An arginine on one of the target's helices, with a glutamate about a turn away and a proline-rich loop alongside, marked this site on nematode eukaryotic translation initiation factor 2 subunit 2. The binder was a helical miniprotein of 68 residues. Every structure and binding outcome here was predicted by computer, and none was measured.

Target sequence: MREKNPDMATGEKKKFIMRPPQVLRVGTKKTAFANFAEICKSLKRTPKHLLAFLLAELGTSGSIDGNDQLIIKGRFQQKHIESVLRKYIKEYVTCHTCKSADTVLQKDTRLFFLQCETCGSRCSVATIKSGFQAVTTRRAQARAAAP

Starting binder: DREEEYQRRILERLKREFKENEDDKEELAETLEYLYFDLEYFYFSDEIRKELEKLLRKFIKAYKEKFQ

The predicted pose of the binder on its target:
Amino acid sequence: MREKNPDMATGEKKKFIMRPPQVLRVGTKKTAFANFAEICKSLKRTPKHLLAFLLAELGTSGSIDGNDQLIIKGRFQQKHIESVLRKYIKEYVTCHTCKSADTVLQKDTRLFFLQCETCGSRCSVATIKSGFQAVTTRRAQARAAAP
Amino acid sequence: DREEEYQRRILERLKREFKENEDDKEELAETLEYLYFDLEYFYFSDEIRKELEKLLRKFIKAYKEKFQ
Repeated sequence: MREKNPDMATGEKKKFIMRPPQVLRVGTKKTAFANFAEICKSLKRTPKHLLAFLLAELGTSGSIDGNDQLIIKGRFQQKHIESVLRKYIKEYVTCHTCKSADTVLQKDTRLFFLQCETCGSRCSVATIKSGFQAVTTRRAQARAAAP
Repeated sequence: DREEEYQRRILERLKREFKENEDDKEELAETLEYLYFDLEYFYFSDEIRKELEKLLRKFIKAYKEKFQ
């Protein structure tokens, strides 16, 4: 277990603030992340990028409805969405060198880089695995596998 | 207010986790990390933020006294 310095609360800067995720049950099998779009704006990240990460981390599928709410298959609580958001912010929003949240995510060819506007550091970040890279071809068989 | 309800859920969950896990060093350390993170990145009304900051001070004191 890593020790933490408890004095960090006394110098904390509030350069980046978002509302807690608002999470609602939709029927018995789905969850709505009602303020998804506003959280994307607060993080200064595209809905596409955050969506991909959320679905990969939760191991499920989802879509944005006509009210800009993210509808997720499965039953998830606010704490589950909070946990995924914390991971996202640590990996894709805060600078890995100086921990500043004043960063932009830039695509260069096929890779994404986290560019810090505070210290100037530029770090590659992990590619988000598609939760639906299930376009796995079944093992070739002697029989036809065509439609 | 629905928005403040979600803020208060965070506060009440952290209070509960502190009480339930007071003898588990690793769980308390994890809860402390969430508390620091949430105070830094989530919006809270002034009342709820004060309660969270009070909880943070209580947590740090208890952690140091139990697990040094």

That arginine was Arg86, contacted by the binder's Tyr34, Phe37 and Asp38. The binder's first helix lay along target Arg19 to Val23 and Gln78 to Glu82, while binder residues 41 to 43 met the loop around Met18. Each round mutated the baseline, meaning the best design so far.

In round 1, Y6R+E40V likely weakened engagement with the target. Tyr6, on the binder's first helix, had rested against target Gln22, Val23 and Gln78, with hydrogen bonds to the last two. Arginine kept only Gln22, perhaps because a flexible, charged chain replaced a flat ring poorly. Position 40 only grazed the target either way. The binder also shifted, losing its Glu3 salt bridge to target Arg19 and gaining one from Glu33 to target Lys90.

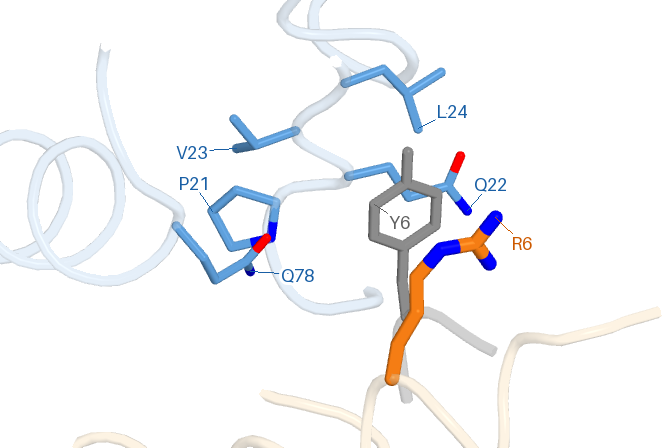
Y6R near target Gln22, Val23 and Gln78, with the old side chain in gray, the new one in orange and target residues in blue. Only one of the repeated predictions is pictured each time, with dashes for its possible hydrogen bonds; the discussion ignores those that don't recur across predictions.

Round 2, Y6L+Y41M, sent predicted affinity down. Leu6 merely brushed target Pro20 and Gln78, which suggested that hydrophobicity alone was insufficient there. At the end of the binder's second helix, Met41 kept the backbone hydrogen bond to target Met18 but traded Phe16 for Ala101. The binder moved again, and its first helix lost contacts.

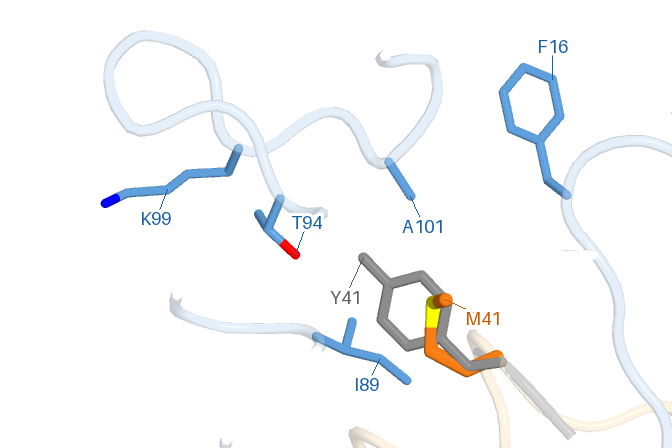
Y41M near target Phe16, Thr94 and Ala101.

Y34F+F37N, in round 3, made for a far worse predicted binder. Both second-helix rings had leaned on target Arg86, and Phe37 also covered Ile89 and Lys90. Arginine and lysine have long hydrocarbon stems that suit an aromatic neighbor better than a small, polar asparagine. That seemed a likelier problem than the lost hydroxyl at 34, but the variant had no reliable placement to inspect.

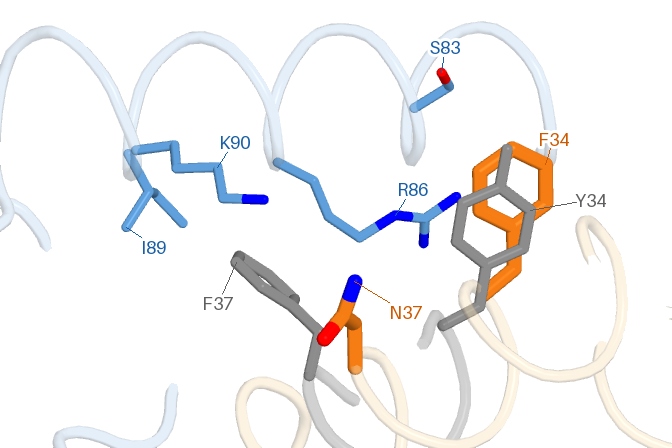
F37N and Y34F near target Arg86, Ile89 and Lys90.

With E33D+Y43P in round 4, engagement likely fell sharply, and the model could not settle on a complex. Binder Glu33 had no consistent partner, whereas Tyr43, in a binder loop, touched target Ile17 and Arg19 and paired backbones with Met18. Proline lacks an amide hydrogen and constrains the chain, so it plausibly disrupted that pairing.

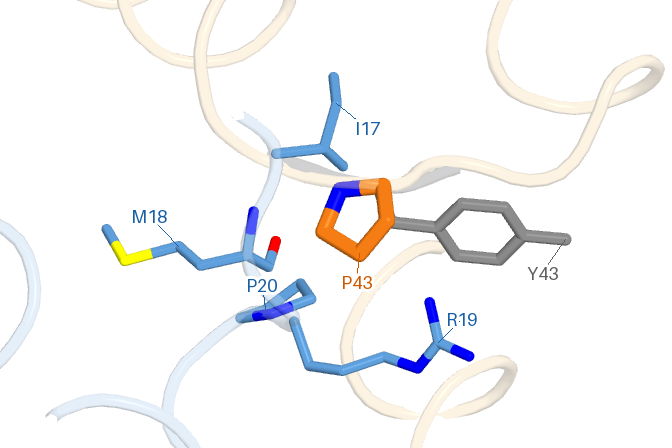
Y43P laid onto the earlier design's pose, beside target Ile17, Met18 and Arg19.

Predicted affinity for Y6H+I10V, round 5, was far down. Histidine offered a smaller, more polar ring than Tyr6, and valine shortened Ile10, which had sat against target Pro20 and Glu82. Both could have loosened the first helix, though no dependable arrangement emerged to show how.

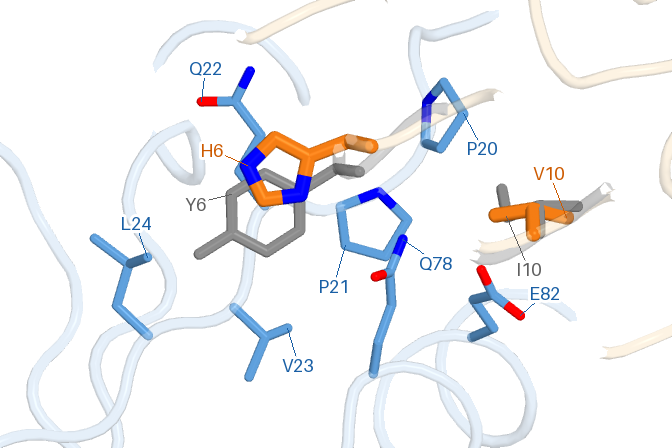
Y6H and I10V near target Pro20, Val23, Gln78 and Glu82.

Round 6 brought R13I+A29R, a much poorer binder by prediction. Arg13, on the binder's first helix, had contacted target Lys79 and formed a salt bridge with Glu82, despite the like charge of Arg86 nearby. Isoleucine could not supply that bridge. Ala29 had been clear of the target, but with the complex left uncertain, its replacement could not be excused.

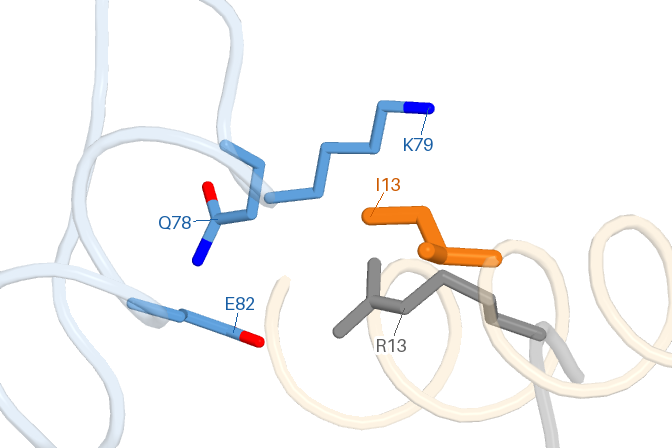
R13I near target Gln78, Lys79 and Glu82.

In round 7, Y6F+F42W likely strengthened engagement, and it became the baseline. Phe6 gave up the hydroxyl and the hydrogen bond to target Val23, yet kept tyrosine's packing and added Leu24. In the binder's loop, Phe42 had touched target Met18, Pro20 and Pro21. Tryptophan let go of Pro21 but reached Glu82 and Arg86, its broader ring spanning the target's loop and helix. Binder Glu33 also picked up a salt bridge with Lys90. Either mutation, or both, could have driven the gain.

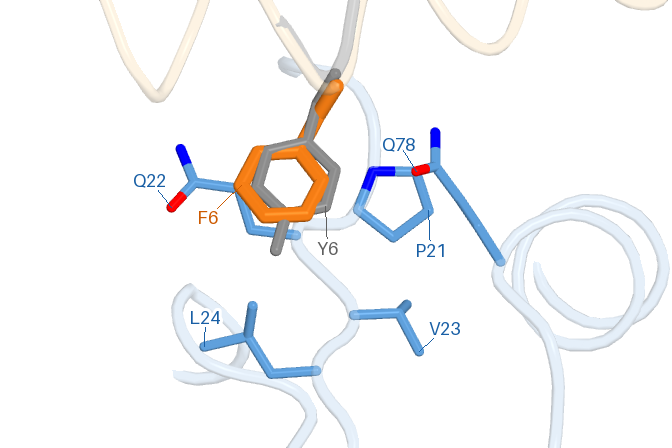
Y6F near target Gln22, Val23, Leu24 and Gln78.

E3D+W42V, in round 8, pushed predicted affinity steeply down and left no trustworthy complex. Aspartate kept the charge of binder Glu3 but had less reach toward its salt-bridge partner, target Arg19. Valine was presumably much too small to span Met18 to Arg86 as Trp42 had.

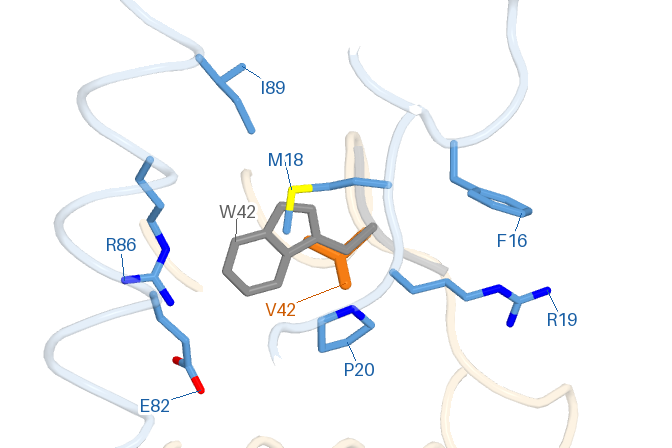
W42V laid onto the earlier design's pose, near target Met18, Pro20, Glu82 and Arg86.

Round 9's F6Q+Y41L was expected to bind far worse. Of Phe6's target partners, glutamine retained only Gln22. In this baseline, Tyr41 had touched target Thr94 and hydrogen-bonded to the Lys99 backbone. Leucine lost both, lying against Phe16, Met18 and Ile89 while preserving the backbone pairing. Those new hydrophobic contacts apparently could not offset the combined losses.

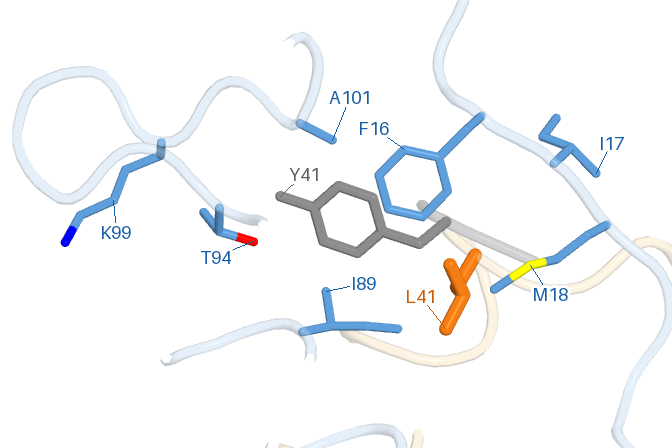
Y41L near target Phe16, Ile89, Thr94 and Lys99.

Engagement likely intensified with Y36E+L56Y in round 10, and both mutations were carried forward. Neither position, on the binder's second and third helices respectively, held a consistent target contact just before or after the change. Binder Arg9 even lost its packing against target Gln78. The contacts did not explain this improvement.

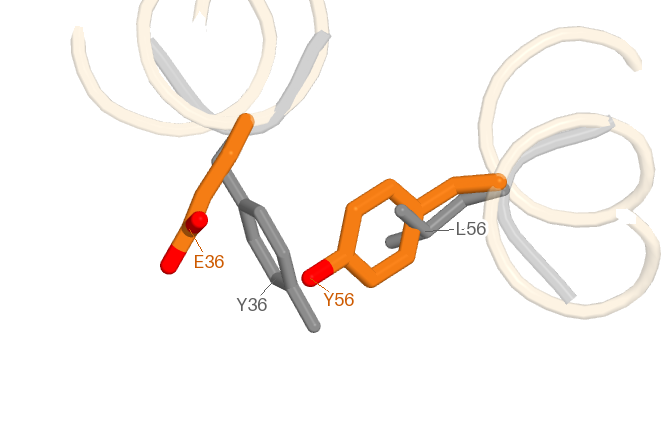
Y36E and L56Y, with no target residue close enough to be drawn.

For R9L+F37Y, round 11, the affinity prediction dropped a long way. Binder Arg9 had by then been hydrogen-bonding to the target's Val23 backbone, which a leucine side chain cannot do, and Leu9 only skimmed Gln78. Tyr37 kept target Arg86 but lost Ile89 and Lys90, hinting that a hydroxyl fitted poorly on that largely nonpolar patch.

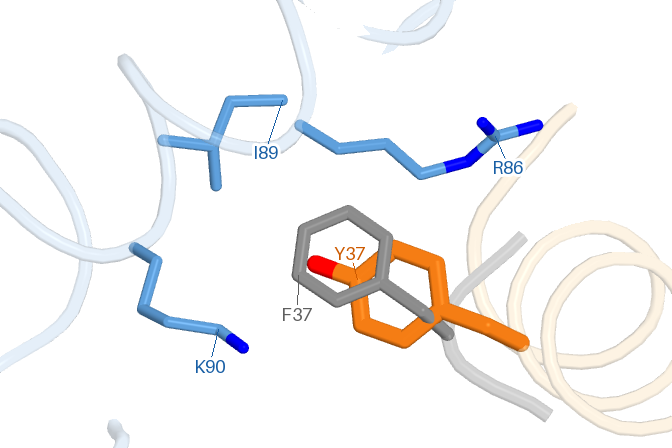
F37Y near target Arg86, Ile89 and Lys90.

W42F+R57Y made for a weaker predicted binder in round 12. Restoring phenylalanine kept target Met18 and Pro20 but surrendered Glu82 and Arg86, and neighboring binder Phe44 came off Pro20. Position 57, on the third helix, stayed away from the target, so the smaller ring was the more obvious suspect.

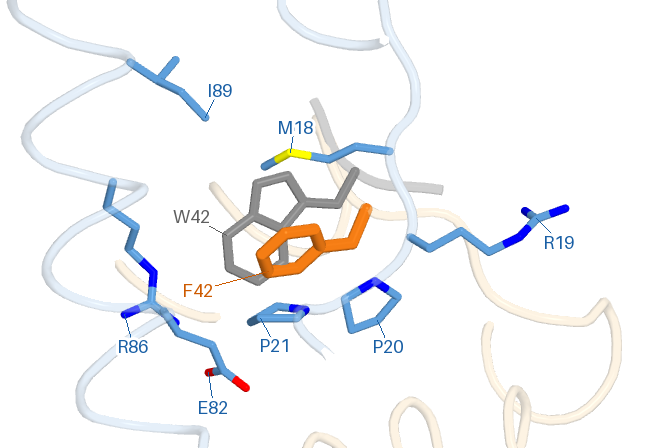
W42F near target Met18, Pro20, Glu82 and Arg86.

In round 13, engagement likely faded with E40Q+W42F. Binder Gln40 made only glancing contact with target Lys15 and Phe16. Phe42 again fell short of the target helix, and Phe44 again left Pro20. The same losses with a different companion mutation strengthened the case for tryptophan.

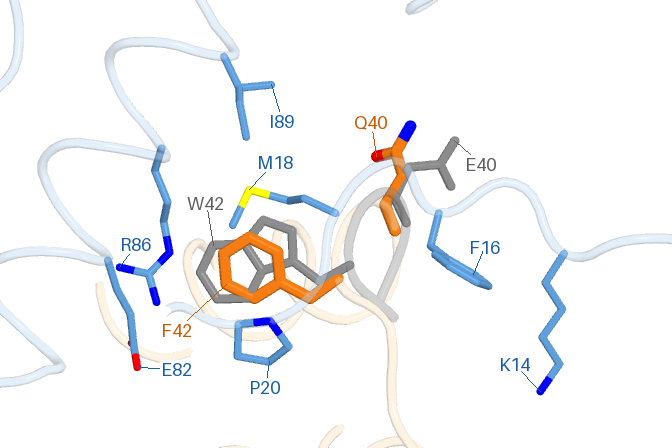
W42F and E40Q near target Phe16, Met18, Pro20 and Arg86.

Round 14, E33D+K64R, left predicted affinity about flat, and the baseline stayed. Binder Glu33 had been only grazing target Lys90, and the shorter aspartate gave that up. Position 64, on the third helix, had no regular partner. This tolerance pointed to Y43P as the trouble in round 4, albeit on a different baseline.

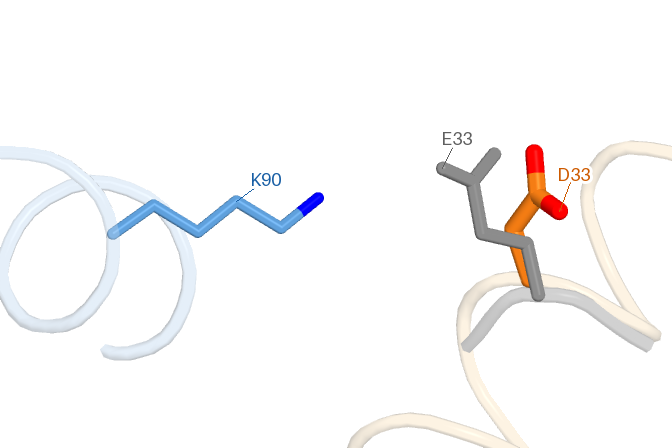
E33D near target Lys90.

Y41N+W42F, round 15, gave a poorer binder in the model. Asn41 held the backbone bond to target Met18 but lost tyrosine's links to Ile17, Thr94 and Lys99, while Phe42 kept only Met18. Since the other W42F variants had also declined, asparagine's own cost was unclear.

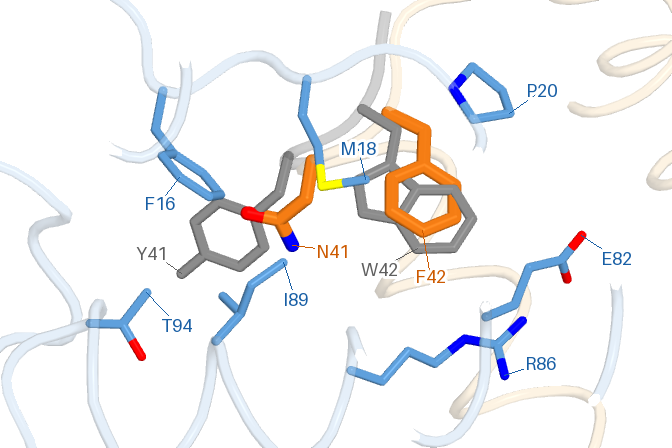
Y41N and W42F near target Met18, Pro20, Arg86 and Thr94.

With Y34W+Y41V in round 16, engagement likely weakened greatly. Binder Trp34 added target Ser83 to its Arg86 contact. Val41 preserved the backbone bonds to Ile17 and Met18 but no longer reached Thr94 or Lys99. Meanwhile Trp42 moved off Glu82 and Arg86 toward Arg19 and Pro21, and Phe44 lost Pro20. Either extra bulk at 34 or missing bulk at 41 might have displaced it.

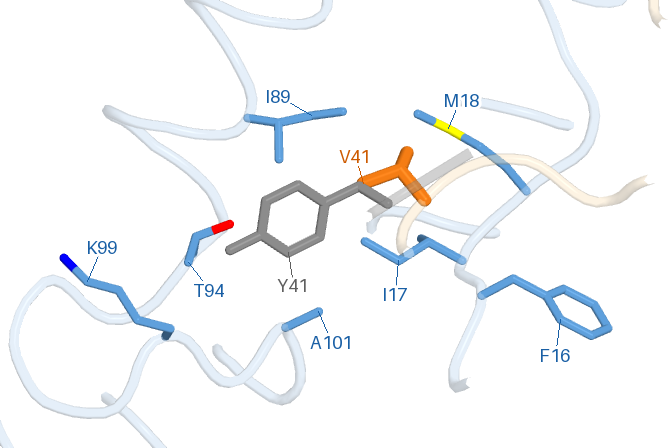
Y41V near target Ile17, Met18, Thr94 and Lys99.

The best design overall was the round 10 baseline, Y6F+Y36E+F42W+L56Y relative to the start. It had a confidently modelled interface and was predicted to bind better than the starting design.

Final binder: DREEEFQRRILERLKREFKENEDDKEELAETLEYLEFDLEYWYFSDEIRKELEKLYRKFIKAYKEKFQ

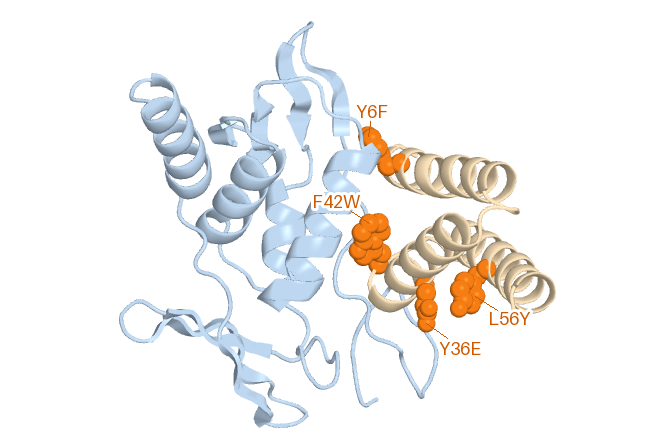
The final complex, with the target in pale blue, the binder in pale orange and side chains that differ from the start as orange spheres.

Since mutations came in pairs, the preferences at single positions remained inferences. The predictions favored a binder with aromatic side chains fitted to particular patches: Phe6 against target Gln22 to Leu24 and Gln78, Phe37 over Arg86, Ile89 and Lys90, Tyr41 reaching Thr94 and Lys99, and Trp42 spanning Met18 and Pro20 to Glu82 and Arg86. Binder Tyr34 flanked Arg86, Ile10 and Phe44 covered Pro20, and positions 41 and 43 paired backbones with the target loop. Around that core, the favored design kept salt bridges from binder Glu3, Arg13 and Asp38 to target Arg19, Glu82 and Arg86 respectively, plus Arg9's hydrogen bond to Val23.

The predictions disfavored variants with aliphatic, charged or small polar residues at binder position 6, a polar group at 37, a nonaromatic residue at 41, anything smaller than tryptophan at 42, proline at 43, or a hydrophobic replacement for Arg9 or Arg13.